Mutating a nanobody against a clostridial glutamate decarboxylase

The target, glutamate decarboxylase from Clostridia (possibly a single domain of it): MWTVIYIASDKETALKVEEAIRSEGFLVATREVMKSKRHGCYIEVIVPESEAQEAQNVILEKNL

The starting nanobody: QVQLQESGGGLVQPGGSLRLSCAASGTSSIGYNVGWYRQAPGKERELVASINSGAPPVYAESVEGRFTISRDNVKNTLYLQMNSLKPEDTAMYYCRDYESLSWGQGTQVTVSS

The site combines a strand, a helix and a loop. Binder CDR2 and CDR3 meet the largely hydrophobic target strand from Thr3 to Ile7, and CDR3 also reaches the helix bearing target Ala52, Gln56 and Leu60. Framework glutamates engage the target loop at Lys35, Ser36 and His39. Numbering is sequential along each chain, with no antibody scheme.

Nothing here is measured: all structures and effects on binding are model predictions. Each variant is built on and compared with the template, the best design so far.

1. Q: Binder Pro56 in CDR2 has no steady contact, while Glu99 in CDR3 rests against target Gln56 and Leu60. What does Pro56Ser/Glu99Asn do? A: It is predicted to boost binding and becomes the template. Asn99 hydrogen-bonds to target Gln56 and keeps Leu60, while Ser56 grazes target Ser9. Binder Asn33 and Leu101 gain packing, though Arg96 loses its bond to target Thr3. A short, neutral amide plausibly suits the glutamine, but this variant cannot separate the two mutations.

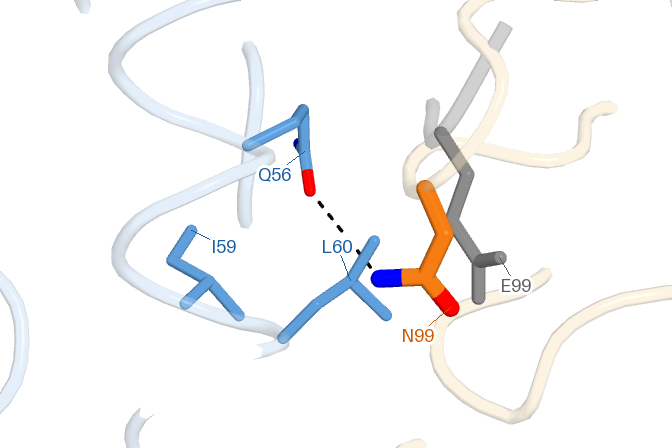
Glu99Asn near target Gln56, Ile59 and Leu60, with the old side chain gray, the new one orange and target residues blue. Dashes in these pictures mark polar contacts in a single prediction; the text goes by what most predictions agree on, which may be fewer bonds.

2. Q: Binder Asn99 bonds to target Gln56 and lies against Leu60. How does the nonpolar swap Asn99Val fare? A: Computed binding goes down, so Asn99 stays. Valine packs on target Gln56, but its side chain cannot hydrogen-bond and it loses Leu60. New bonds from binder Asn33 and Arg96 apparently do not make up for this and for packing lost elsewhere.

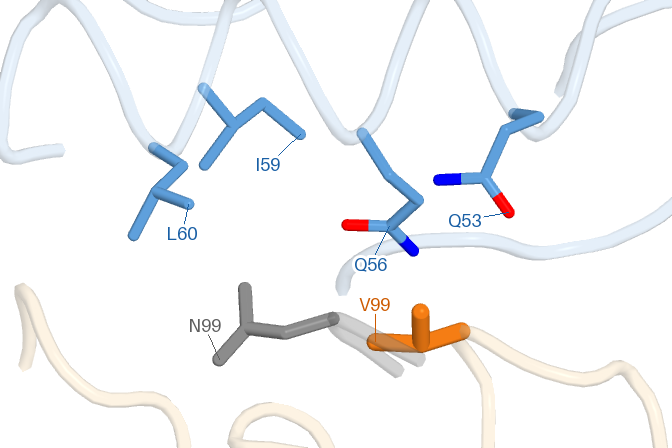
Asn99Val with target Gln53, Gln56, Ile59 and Leu60.

3. Q: In CDR2, binder Ser50 sits against target Ile7, and Ala55 has no lasting partner. What follows from Ser50Gly/Ala55Ile? A: The pair is predicted to diminish binding and is dropped. The model cannot place this variant reliably. Glycine removes the side chain that meets target Ile7 and isoleucine adds branched bulk, so either could be responsible.

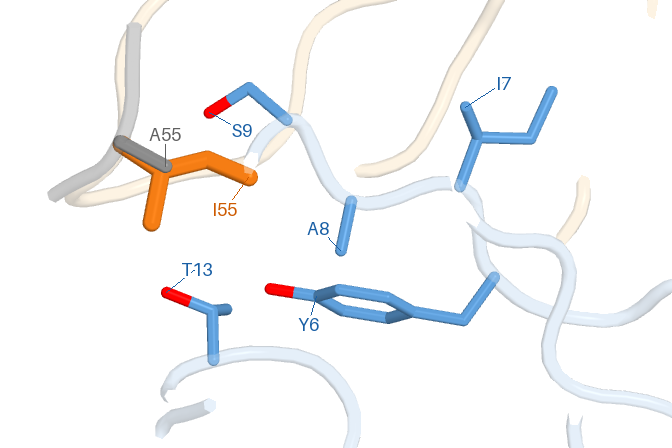
Ala55Ile with target Tyr6, Ile7, Ala8, Ser9 and Thr13.

4. Q: Binder Tyr98 in CDR3 covers target Val4, Ile5 and Ile7, and its backbone bonds to Gln56. What happens with Tyr98Asn? A: Computed binding goes down sharply, and the template keeps its tyrosine. No trustworthy complex emerges. A small polar amide probably cannot cover the hydrophobic strand as an aromatic ring does.

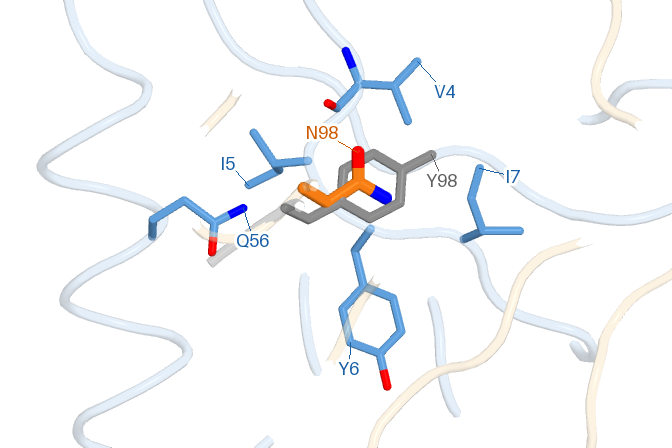
Tyr98Asn with target Val4, Ile5, Tyr6, Ile7 and Gln56.

5. Q: Binder Ala55 makes no steady contact. What about Ala55Arg? A: Computed binding goes up, and Arg55 joins the template. It hydrogen-bonds to target Tyr6 and to the backbone of Leu64, the target's last residue. Its length and hydrogen-bond donors likely engage partners beyond alanine's reach.

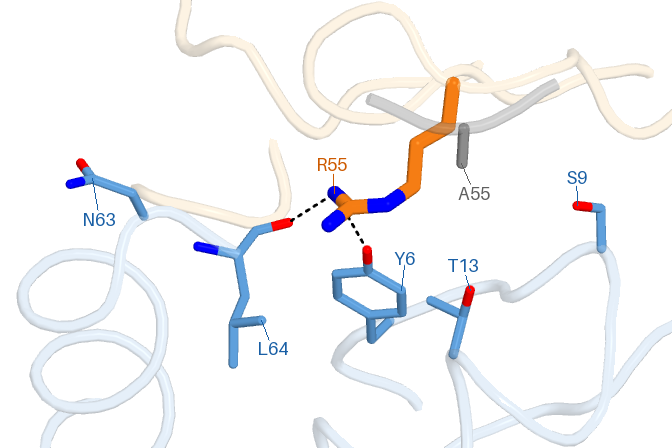
Ala55Arg with target Tyr6, Ser9, Thr13, Asn63 and Leu64.

6. Q: With Arg55 in place, binder Asn99 still contacts target Gln56 and Leu60. How does Asn99Val do here? A: It is predicted to diminish binding and is set aside. Valine again keeps only packing against target Gln56, and binder Leu101 loses its own contact with that residue. The missing amide bond and Leu60 contact remain the likely cost.

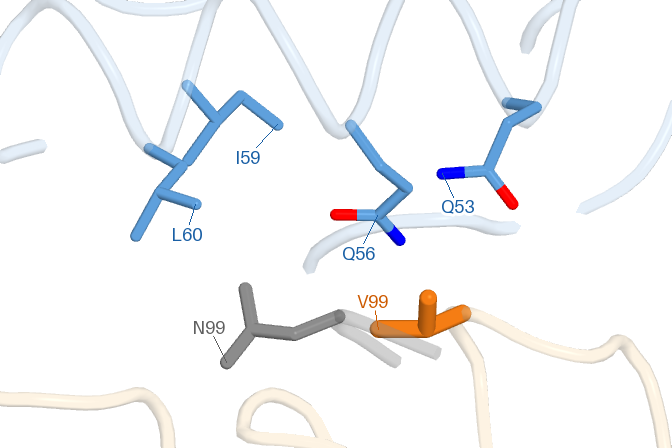
Asn99Val beside target Gln53, Gln56, Ile59 and Leu60.

7. Q: Binder Tyr98 still spans target Val4, Ile5 and Ile7. What does Tyr98Asn do alongside Arg55? A: Computed binding goes down steeply, leaving the template as it is. The binder's position becomes uncertain, which suggests that the added CDR2 bonds cannot replace the ring.

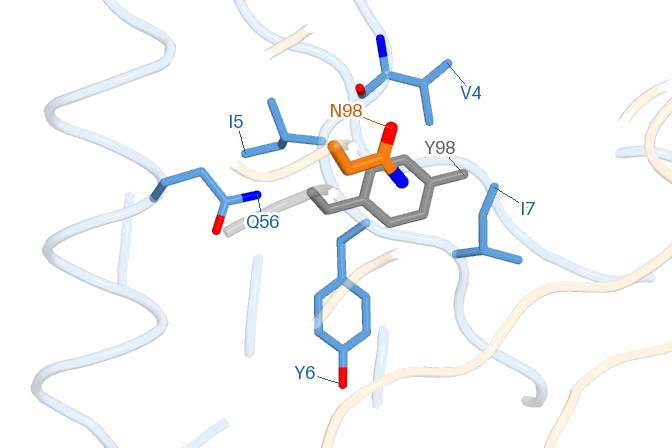
Tyr98Asn beside target Val4 through Ile7 and Gln56.

8. Q: Binder Ser56 only brushes target Ser9. What comes of restoring the original residue with Ser56Pro? A: The reversal is predicted to diminish binding, so serine stays. Proline brushes target Ser9 too. However, binder Asn52 trades its packing on target Tyr6 and its bond to the Ile7 backbone for a bond to Tyr6, and Asn99 loses target Leu60. Proline's rigidity may shift CDR2 in this template.

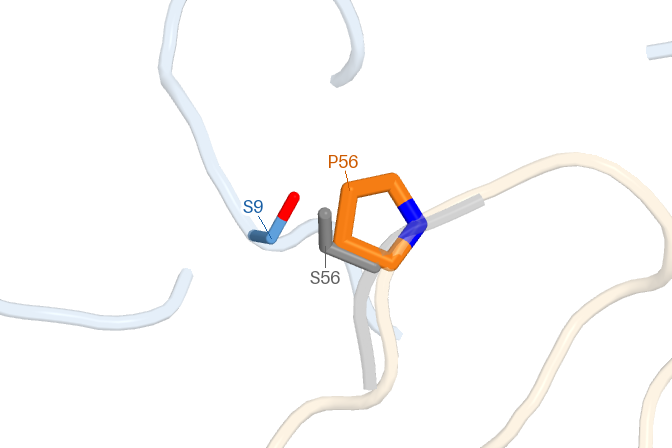
Ser56Pro with target Ser9.

9. Q: Binder Leu101 in CDR3 lies against target Ala52, Gln53 and Gln56. What is the effect of Leu101Met? A: Computed binding goes up, making this the template. Methionine keeps target Ala52 and Gln56 and exchanges Gln53 for Ile5, while the backbone of binder Asn99 gains a bond to target Gln53. The longer, unbranched side chain seems better able to bridge helix and strand.

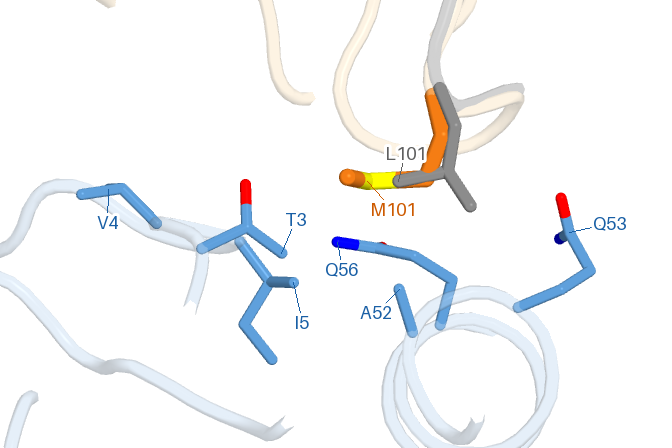
Leu101Met with target Thr3, Val4, Ile5, Ala52, Gln53 and Gln56.

10. Q: Binder Tyr32 in CDR1 has no steady partner, while Asn99 now engages target Gln53, Gln56 and Leu60. How does Tyr32Asn/Asn99Val fare? A: It is predicted to diminish binding greatly and is discarded. There is no dependable placement from which to read contacts. Valine is suspect given its earlier showing, but its share is not isolated.

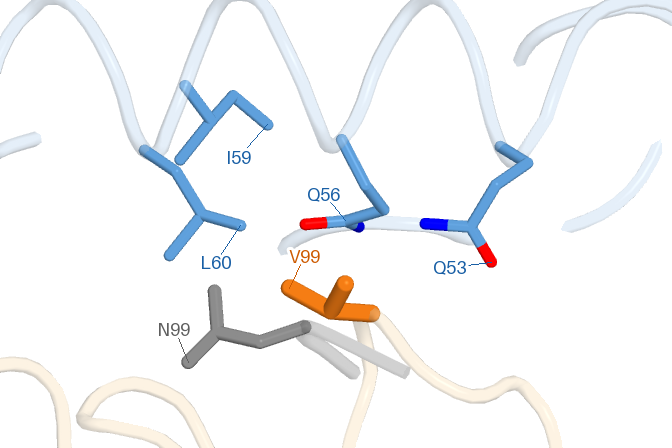
Asn99Val laid onto the earlier design's pose, with target Gln53, Gln56, Ile59 and Leu60.

11. Q: Binder Ser56 grazes target Ser9, and Asn99 holds the target helix. What does Ser56Pro/Asn99Val do? A: Computed binding goes down a long way, and neither mutation is kept. The model finds no convincing arrangement. Each mutation was unfavorable alone on an earlier template, so their costs may combine.

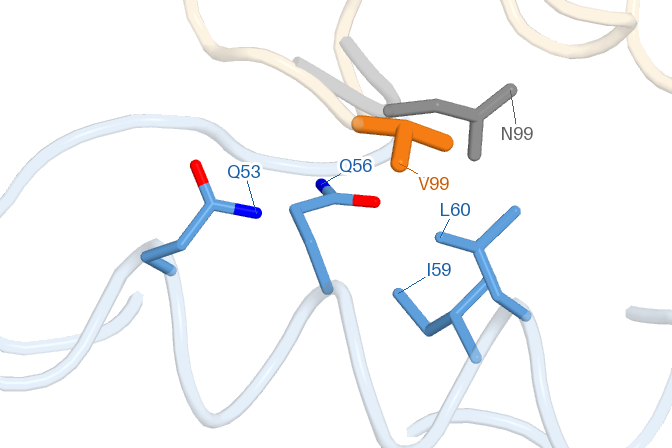
Asn99Val superposed on the earlier design's pose, near target Gln53, Gln56, Ile59 and Leu60.

12. Q: Next to binder Asn99 and its helix contacts, Ser100 just reaches target Gln53. What about Asn99Val/Ser100Arg? A: This pair is predicted to diminish binding severely, so the template stands. Its docking is unreliable. Losing the amide may again loosen CDR3, while arginine's part remains unknown.

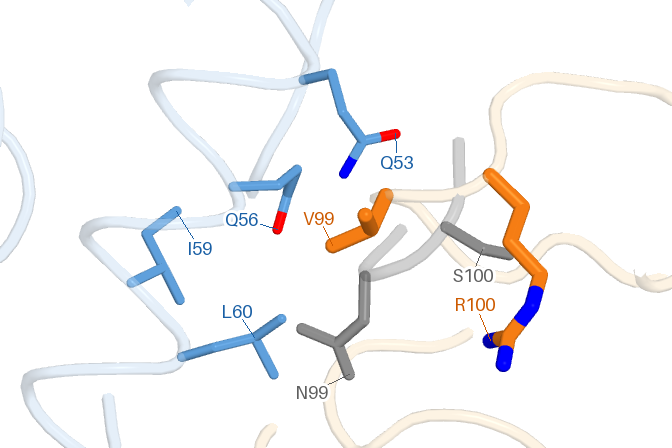
Asn99Val/Ser100Arg laid onto the earlier design's pose, with target Gln53, Gln56, Ile59 and Leu60.

13. Q: Binder Tyr98 now shares target Ile5 with Met101, and still covers target Val4 and Ile7. How does Tyr98Asn fare in this setting? A: Computed binding goes down sharply, and Tyr98 remains. With no credible complex, methionine appears unable to stand in for the ring.

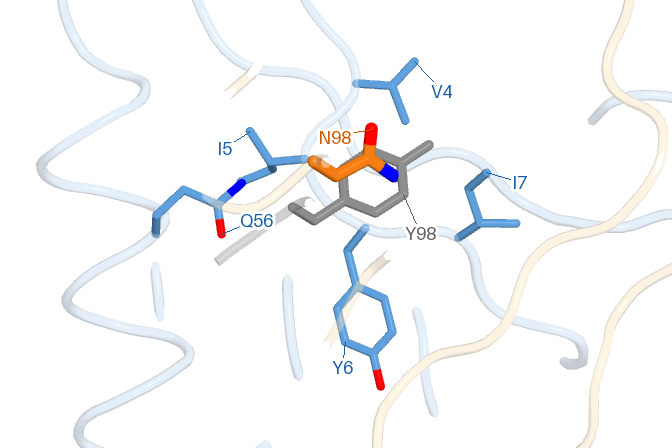
Tyr98Asn near target Val4 through Ile7 and Gln56.

14. Q: Binder Tyr98 lies on the target strand, and Ser100 skims target Gln53. What follows from Tyr98Asn/Ser100Arg? A: It is predicted to diminish binding greatly and is not kept. The placement is again uncertain. Tyr98Asn alone does as much on this template, so the loss says little about arginine.

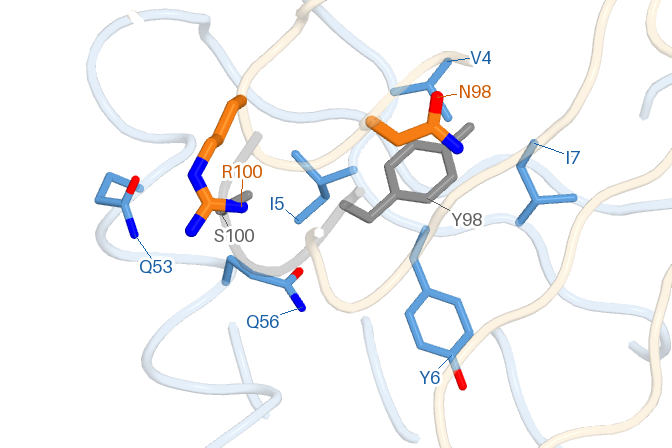
Tyr98Asn/Ser100Arg with target Val4 through Ile7, Gln53 and Gln56.

15. Q: Binder Tyr32 lacks a steady contact, and Ser100 hardly meets target Gln53. What does Tyr32Asn/Ser100Arg do? A: Computed binding goes up, and both mutations enter the template. Asn32 only grazes target Leu60, and Arg100 only grazes target Gln53. Binder Asn52 and Arg55 gain bonds to target Tyr6 relative to the previous template, so the benefit may be indirect. The new side chains' contacts do not explain it, and neither can be credited alone.

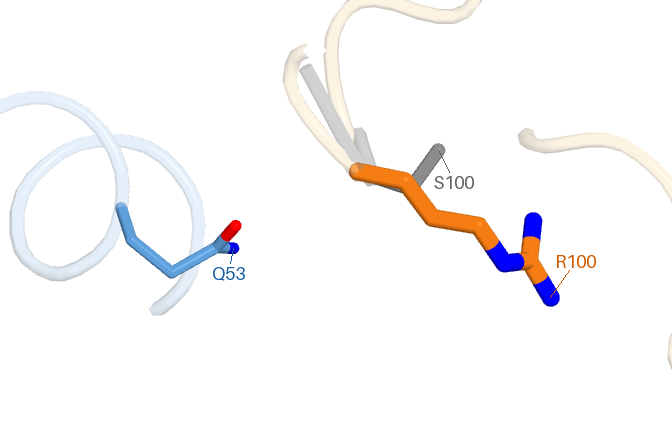
Ser100Arg with target Gln53.

16. Q: Binder Asn33 in CDR1 lightly touches target Tyr6, Ile59 and Leu64. What happens on lengthening it with Asn33Gln? A: It is predicted to diminish binding greatly, so Asn33 stays. Glutamine packs on target Tyr6 and bonds to the Ile7 backbone, exactly the contacts that binder Asn52 loses as it picks up the target Leu64 backbone. The longer amide seems to displace a neighbor that was better suited to the job.

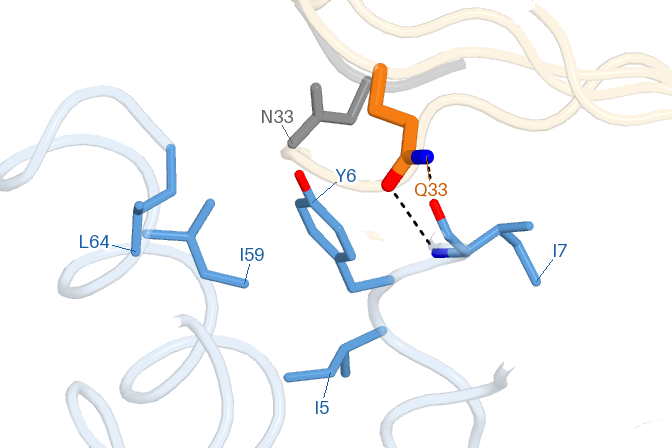
Asn33Gln with target Ile5, Tyr6, Ile7, Ile59 and Leu64.

17. Q: Binder Tyr98 retains target Val4, Ile5, Ile7 and Gln56. What does Tyr98Asn do with Asn32 and Arg100 present? A: Computed binding goes down steeply, and the template is unchanged. Once more the binder cannot be placed with confidence, presumably because the strand loses its hydrophobic cover.

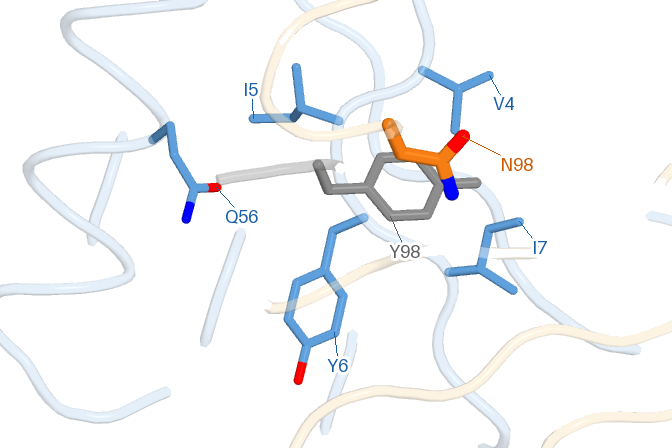
Tyr98Asn alongside target Val4 through Ile7 and Gln56.

18. Q: Binder Ser56 now has no steady contact. How does Ser56Pro fare on this template? A: Computed binding stays about level, and serine is retained. Proline just brushes target Ser9, and no other contacts change. Its earlier cost therefore seems to depend on the surrounding residues.

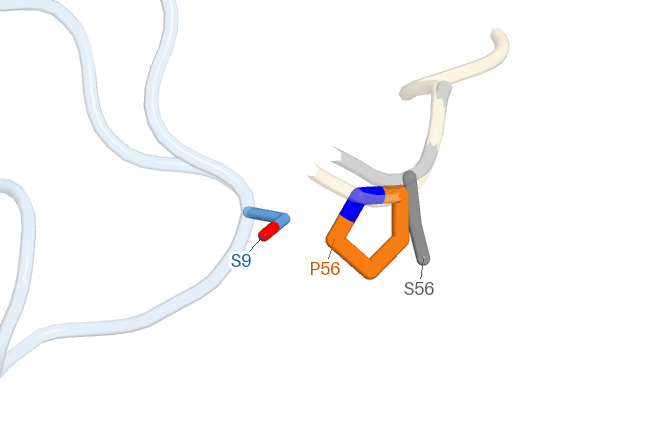
Ser56Pro beside target Ser9.

The best design overall is variant 15, which carries Tyr32Asn/Ala55Arg/Pro56Ser/Glu99Asn/Ser100Arg/Leu101Met. It is predicted to bind far better than the start, with a confidently modelled interface.

Its sequence: QVQLQESGGGLVQPGGSLRLSCAASGTSSIGNNVGWYRQAPGKERELVASINSGRSPVYAESVEGRFTISRDNVKNTLYLQMNSLKPEDTAMYYCRDYNRMSWGQGTQVTVSS

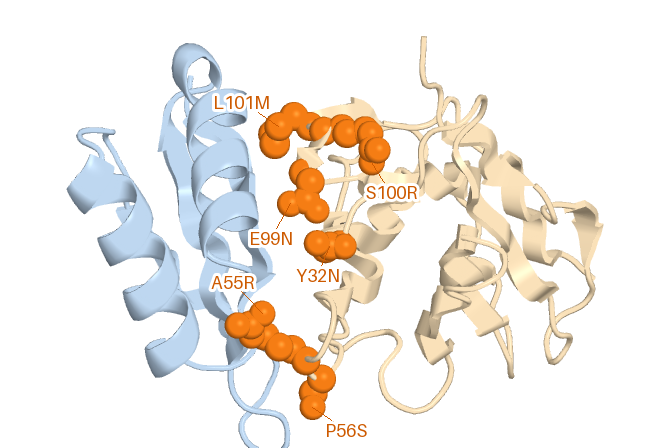
The whole final complex, with the target pale blue, the binder pale orange and side chains that differ from the start as orange spheres.

For this target, the predictions favor hydrophobic cover on the strand with hydrogen bonds around it. Binder position 98 wants a large ring such as tyrosine over target Val4, Ile5 and Ile7, and position 101 a flexible methionine between target Ile5 and the helix. Position 99 favors a short amide facing target Gln56, and position 55 a long donor such as arginine reaching target Tyr6 and Leu64. Binder Asn52 appears to need room against target Tyr6 and Ile7.

Binder Leu47 and Val58 also pack on target Ile7 and Tyr42, while Tyr59, Glu61 and Glu64 hold the target's Lys35 loop, though no variant tests them. Binder Asn32 and Arg100 are favored as a pair, and serine at 56 matters only in some templates. The predictions argue against asparagine at 98, valine at 99, glutamine at 33 and the Ser50Gly/Ala55Ile pair.